# Nanobody design against a molybdopterin synthase sulfur carrier subunit

The target is the sulfur carrier subunit of molybdopterin synthase from Flavobacteriaceae, a small protein involved in making the molybdenum cofactor.

Target sequence: MEVKLIYHGKLAELMKFATEPFHTEALTAADLSSELLKLHPELANSTFQLAQKNAIISGHDPISEGTIDIFPPFSGG

Starting nanobody: QVQLQESGGGLVQAGGSLRLSCAASGNTDRFYLMGWYRQAPGKEREFVAAIDTGGTTFYADSVKGRFTISRDNAKNTVYLQMNSLKPEDTAVYYCASLVFGYWGQGTQVTVSS

Modelled complex:
Amino acid sequence: MEVKLIYHGKLAELMKFATEPFHTEALTAADLSSELLKLHPELANSTFQLAQKNAIISGHDPISEGTIDIFPPFSGG
Amino acid sequence: QVQLQESGGGLVQAGGSLRLSCAASGNTDRFYLMGWYRQAPGKEREFVAAIDTGGTTFYADSVKGRFTISRDNAKNTVYLQMNSLKPEDTAVYYCASLVFGYWGQGTQVTVSS
Repeated sequence: MEVKLIYHGKLAELMKFATEPFHTEALTAADLSSELLKLHPELANSTFQLAQKNAIISGHDPISEGTIDIFPPFSGG
Repeated sequence: QVQLQESGGGLVQAGGSLRLSCAASGNTDRFYLMGWYRQAPGKEREFVAAIDTGGTTFYADSVKGRFTISRDNAKNTVYLQMNSLKPEDTAVYYCASLVFGYWGQGTQVTVSS
């Protein structure tokens, strides 16, 4: 599936870019989180959380095509 | 709620080994990307190792070949086997959920020369 990753706050600075079109085989937030860490090991220098459609997603929550926002933990919400 | 409890820290001579444990309890939906960080006095916290539920591991370059992360999903426990310890490994070691930023209270590891 095709997603658009948007890195927010200090994560954009850490990544040195703010947006990333991405093809993923992941179906859940957990699988996507691991895939992101493989693709961008520098994400380990900060913890992060995922959101889609204005809701925080985690664990076995499904992901869908479209935008996925990636936040530092204190910006969730 | 997620709770993370570290154990296994202590004083060890250089070249020695320690095994850290991190028991996780509460909402297990947050346990899928777990790891260890460390912070020495006067330094920034640094990443050490992480592991996902499928067993894929990630290591900082400074510990590759010396540290091994593992997990027991049935016990919700993550381990860090630290071999060939050096004085520069001295730090408080924190267990963490890399997603959502849950942290344990830390366990002191001191490596004497």

The site takes in a helical region of the target (Ala30 to Asn45), the stretch from Ser46 to Gln49, and loops around Gly59 and Pro73. Numbering is sequential along each chain, with no antibody scheme. All structures and binding outcomes here come from a model, not from measurement.

All mutations are in the nanobody. Each mutant is built on and compared with the working design, the best so far, which is initially the starting nanobody.

Mutant 1. Y32L/L98Y comes out behind in the prediction. In CDR1, Tyr32 rests on target Ala30, Ser58 and Gly59, while Leu98 in CDR3 forms a backbone hydrogen bond with target Phe48. The mutant has no reliable placement. Leucine may cover the first patch less well than a ring, or tyrosine may crowd the backbone pairing.

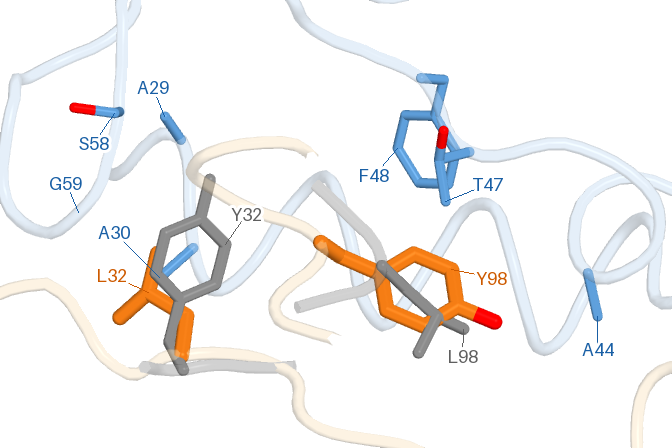
Y32L/L98Y overlaid on the earlier pose near target Ala30, Phe48 and Ser58, with old side chains gray, new ones orange and target residues blue. Only one of the repeated predictions is pictured each time, with dashes for its possible hydrogen bonds; the discussion ignores those that don't recur across predictions.

Mutant 2. L33Q/F58W is predicted to destabilize the complex. Leu33 in CDR1 lies against target Ser33 and Leu37, and Phe58 in CDR2 against target Leu37 and Lys38. The new pose is uncertain, but polar glutamine seems a poor partner for the target's leucine.

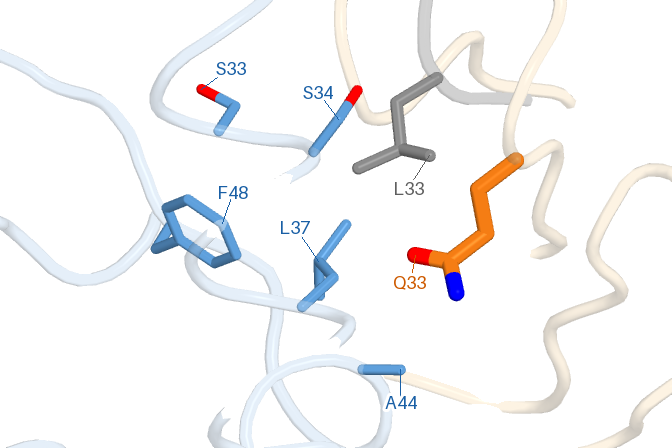
L33Q beside target Ser33, Leu37 and Phe48.

Mutant 3. L33M/F58M is predicted to bind more weakly. Both residues flanking target Leu37 become flexible methionines, and the model cannot settle on a pose. Hydrophobicity is retained, so side-chain shape probably matters too.

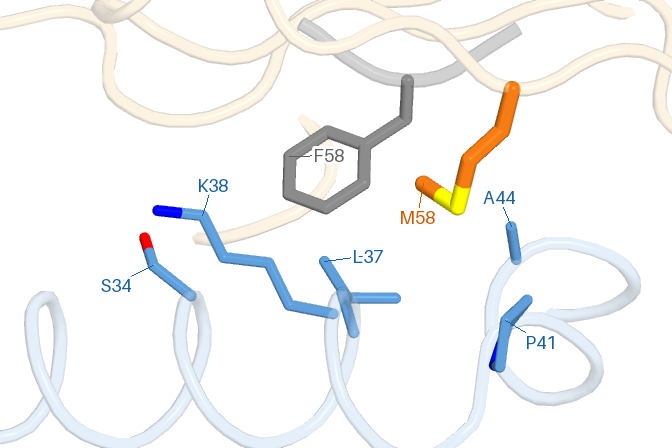
F58M beside target Leu37, Lys38 and Pro41.

Mutant 4. With Y32L/S97Y, the prediction is for weaker binding. Position 32 again loses its ring, and CDR3 Ser97, which only grazes target Thr47, becomes much larger. No dependable pose shows which change is responsible.

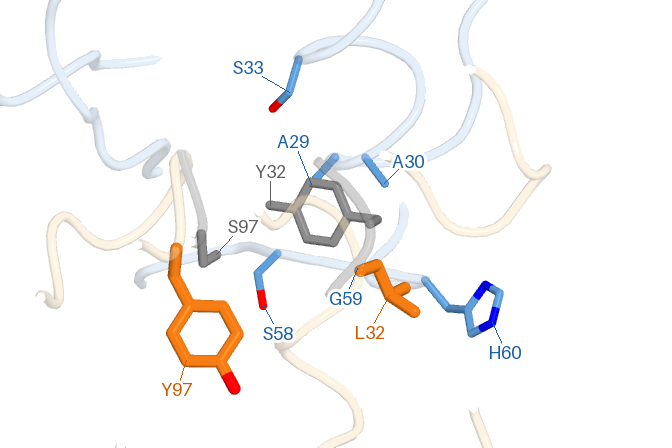
Y32L/S97Y, with target Ala30, Ser58 and Gly59.

Mutant 5. D29N/F58D falls behind in the prediction. CDR1 Asp29 has only marginal contact with target Gly59 and His60, whereas Phe58 covers target Leu37 and Lys38. The mutant's pose is unresolved. Aspartate might attract the lysine, but would be a poor replacement for the ring's nonpolar surface.

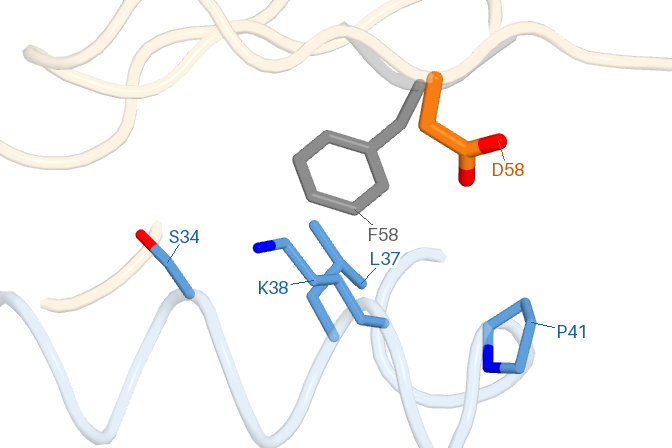
F58D overlaid on the earlier pose near target Leu37 and Lys38.

Mutant 6. D52H/T56Q is predicted to destabilize the complex. In CDR2, Asp52 hydrogen-bonds to and sits against target Ser34, and Thr56 brushes target Lys38. The mutant docks unreliably, perhaps because histidine cannot reproduce the short carboxylate's bond.

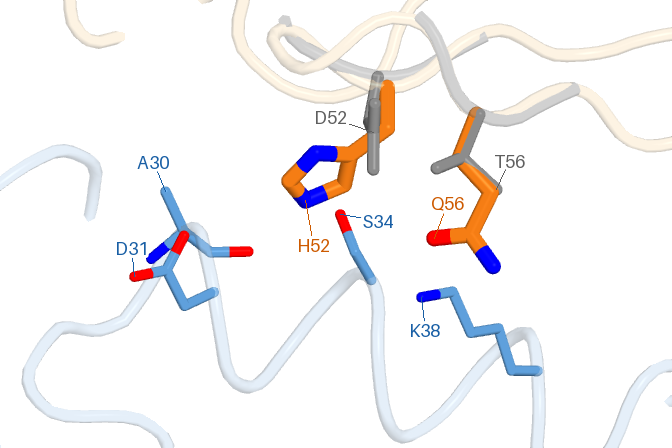
D52H/T56Q overlaid on the earlier pose near target Ser34 and Lys38.

Mutant 7. F58W/F100G is predicted to bind more tightly and becomes the working design. Trp58 keeps the packing on target Leu37 and Lys38 and adds a hydrogen bond to the Leu37 backbone, which an indole can donate and a phenyl ring cannot. In CDR3, Gly100 gives up phenylalanine's contacts with target Gln49, Ile56 and Ser58 but retains the backbone bond to target Phe48. Neither mutation is isolated, though tolerance of Trp58 here casts suspicion on L33Q in mutant 2.

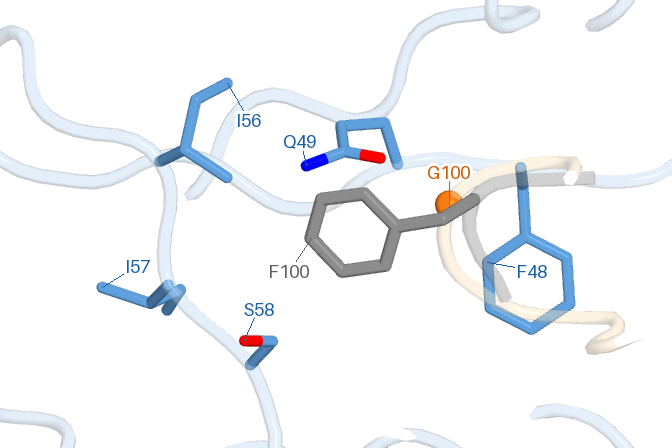
F100G beside target Phe48, Gln49, Ile56 and Ser58.

Mutant 8. D52Q/S97D comes out far behind in the prediction. It replaces the aspartate bonded to target Ser34 and introduces a charge near target Thr47, leaving no trustworthy pose. Glutamine may be too long for that bond, or the new charge may be costly to bury.

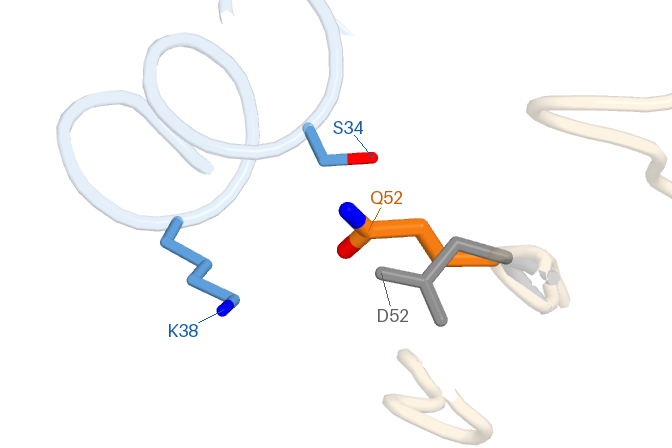
D52Q overlaid on the earlier pose near target Ser34 and Lys38.

Mutant 9. Much weaker binding is predicted for L98N/G101E. Leu98 pairs with the backbone of target Phe48, and CDR3 Gly101 skims target Thr47, Pro73 and Ser75. The mutant cannot be placed with confidence. Position 98 may need a nonpolar side chain, and position 101 may lack room for glutamate.

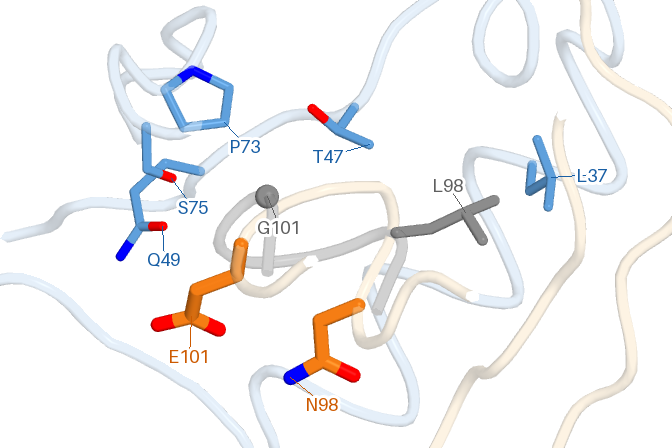
L98N/G101E overlaid on the earlier pose near target Thr47, Pro73 and Ser75.

Mutant 10. T28I/Y32F is predicted to stabilize the complex, and both mutations are carried forward. In the working design, Tyr32 packs against target Ala30 and Gly59, and Phe32 reaches target Ser58 as well. The ring may sit more closely without its hydroxyl. CDR1 position 28 has no persistent target contact before or after, so any contribution from it is unexplained.

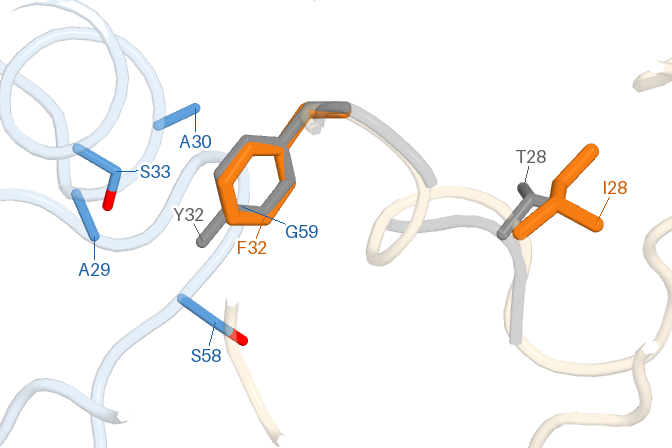
Y32F/T28I, with target Ala30, Ser58 and Gly59.

Mutant 11. R30S/F32Y comes out about level in the prediction, so the working design stays. CDR1 position 30 loses its faint contact with target Ser58, and the restored Tyr32 also lets go of that serine. Meanwhile, the nanobody's Asp29 settles against target Gly59. These changes may offset each other, and either ring appears acceptable at position 32.

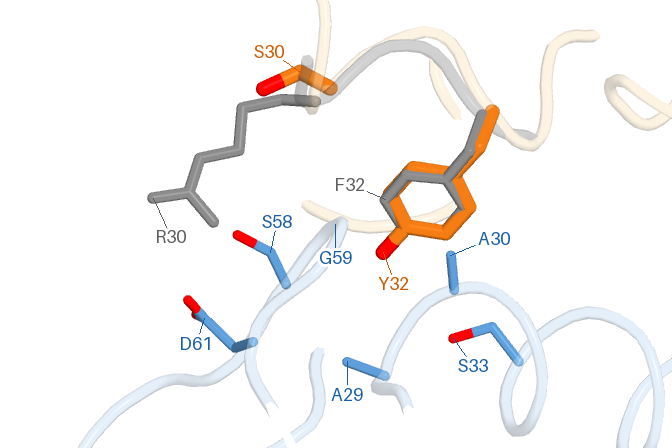
F32Y/R30S, with target Ala30, Ser58 and Gly59.

Mutant 12. F32N/G101R is predicted to destabilize the complex severely. It removes the ring from target Ala30, Ser58 and Gly59 and puts a long, charged side chain where glycine just reaches target Thr47 and Pro73. No credible pose emerges, and lost packing or crowding could each be the cause.

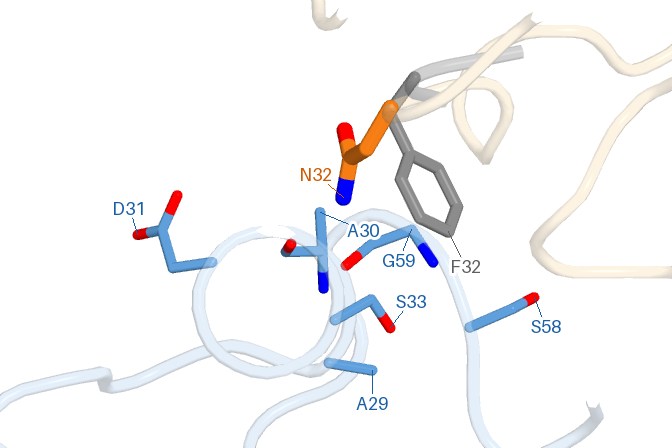
F32N overlaid on the earlier pose near target Ala30, Ser58 and Gly59.

Mutant 13. S97T/L98I comes out ahead in the prediction and is the new working design. Thr97, like serine, only grazes target Thr47. Ile98 preserves the backbone bond to target Phe48 and now packs against that residue too. Both new side chains are beta-branched, which may favor an extended backbone suited to this pairing.

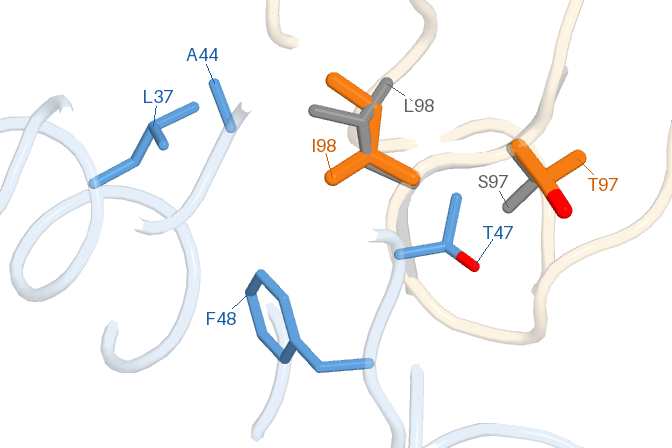
L98I/S97T beside target Leu37, Thr47 and Phe48.

Mutant 14. Tighter binding is predicted for F31T/T56W, which becomes the working design. Thr56 by now packs against target Lys38, and Trp56 does so with a broader face, well suited to lysine's hydrocarbon stem. CDR1 position 31 makes no lasting contact in either form. Nearby, however, the nanobody's Asp29 gains packing on target His60 and hydrogen bonds to its side chain and backbone. The gain could come from either loop.

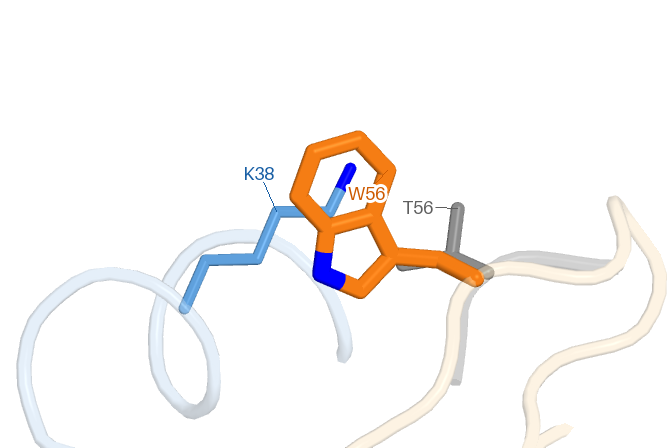
T56W beside target Lys38.

Mutant 15. D29M/R30T is predicted to bind far more weakly. Met29 loses aspartate's hydrogen bonds to target His60 and its packing there and on Gly59. Thr30 only brushes His60, whereas arginine lay against target Ser58. The nanobody's Phe32 also leaves target Ala30 and Ser33, and its Tyr102 leaves target Gly77. New packing by nanobody Thr31 on His60, and by Leu33 and Asp52 on target Ser34, does not compensate, suggesting that CDR1 has lost an anchor.

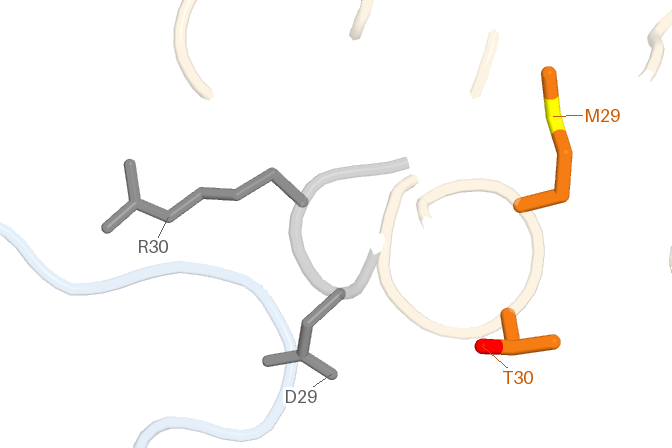
D29M/R30T, with the previous binder overlaid on the new pose and no target residue near enough to draw.

Mutant 16. G101T/Y102H drops far behind in the prediction. Where glycine made only glancing contact, Thr101 hydrogen-bonds to target Thr47 and packs against it and Pro73. But His102 in CDR3 loses tyrosine's contact with target Gly77, and the pose shifts. The nanobody's Asp29 loses its packing on target Gly59 and its bond to the His60 backbone. The local gain seems to come at the expense of the wider fit.

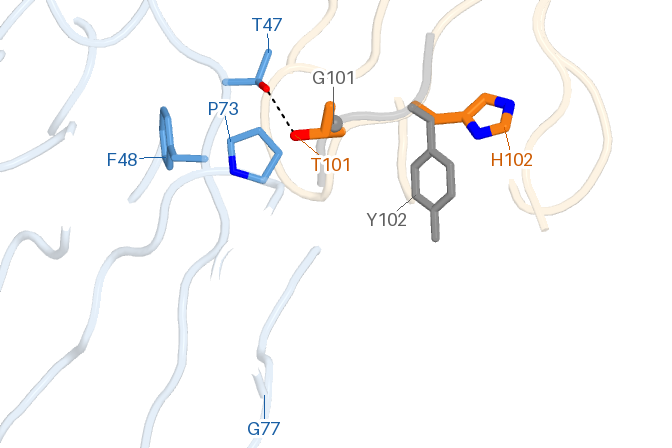
G101T/Y102H beside target Thr47, Pro73 and Gly77.

Mutant 17. The prediction for I98D/G100W is a strongly destabilized complex. Both positions hydrogen-bond through their backbones to target Phe48, and the mutant has no clear pose. Aspartate puts a charge where isoleucine made nonpolar contact. Tryptophan may also fit badly, although the earlier Phe100 shows that a ring can be accommodated.

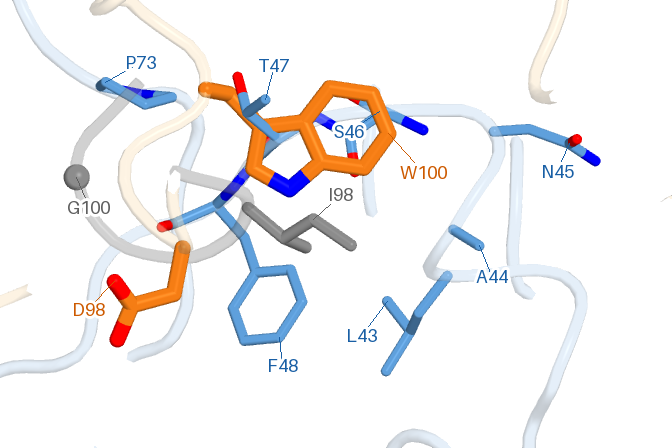
I98D/G100W overlaid on the earlier pose near target Thr47 and Phe48.

Mutant 18. F32N/G101R, now on the updated working design, is again predicted to bind much more weakly. Here Phe32 covers target Ala30, Ser33, Ser58 and Gly59, and Gly101 lies just within reach of target Thr47, Pro73 and Gly77. The pose is once more uncertain, so the intervening gains do not rescue this pair.

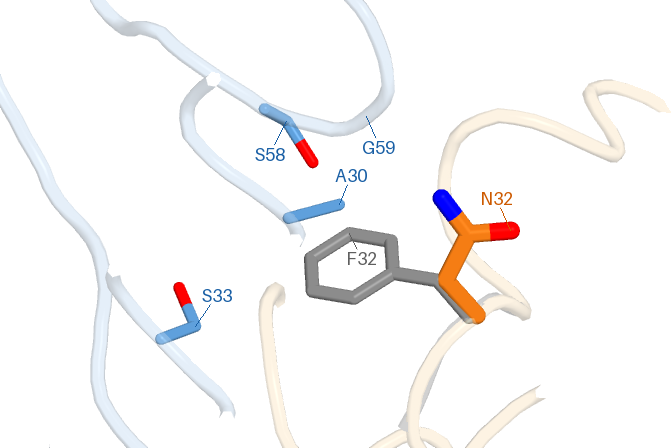
F32N overlaid on the earlier pose near target Ala30, Ser33, Ser58 and Gly59.

The best design overall is mutant 14, which carries T28I/F31T/Y32F/T56W/F58W/S97T/L98I/F100G. It comes out far ahead of the starting nanobody in the prediction, with a confidently modelled interface.

Final sequence: QVQLQESGGGLVQAGGSLRLSCAASGNIDRTFLMGWYRQAPGKEREFVAAIDTGGWTWYADSVKGRFTISRDNAKNTVYLQMNSLKPEDTAVYYCATIVGGYWGQGTQVTVSS

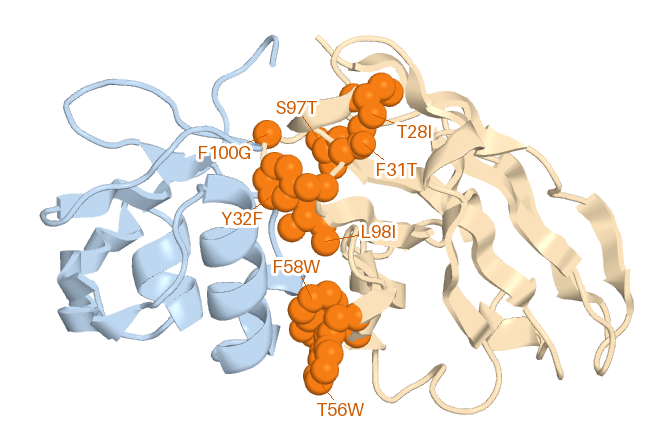
The final complex, with the target pale blue, the binder pale orange and side chains that differ from the start as orange spheres.

## What the target wants

Because the mutations come in pairs, preferences at single positions are inferences. In CDR3, the predictions favor backbone pairing with target Phe48 through nanobody positions 98 and 100, with nonpolar Ile98 and Val99 packed against it. Glycine suffices at 100, small residues suit 97 and 101, and Tyr102 reaches target Gly77.

Along the target's helical region, they favor nanobody Leu33 and Trp58 around target Leu37, Trp56 on target Lys38, and the short Asp52 bonded to target Ser34. Framework Tyr37 and Phe47 meet target Ala44, and framework Trp103 meets target Thr47, though none of the three is varied.

In CDR1, they favor an aromatic ring at position 32 over target Ala30 and Gly59, and Asp29 as a hydrogen-bonding partner for target His60.

The predictions argue against removing the ring at 32 or 58, replacing Asp29, Leu33 or Asp52, putting bulky or charged residues at 97, making 98 polar, and adding any side chain at 101.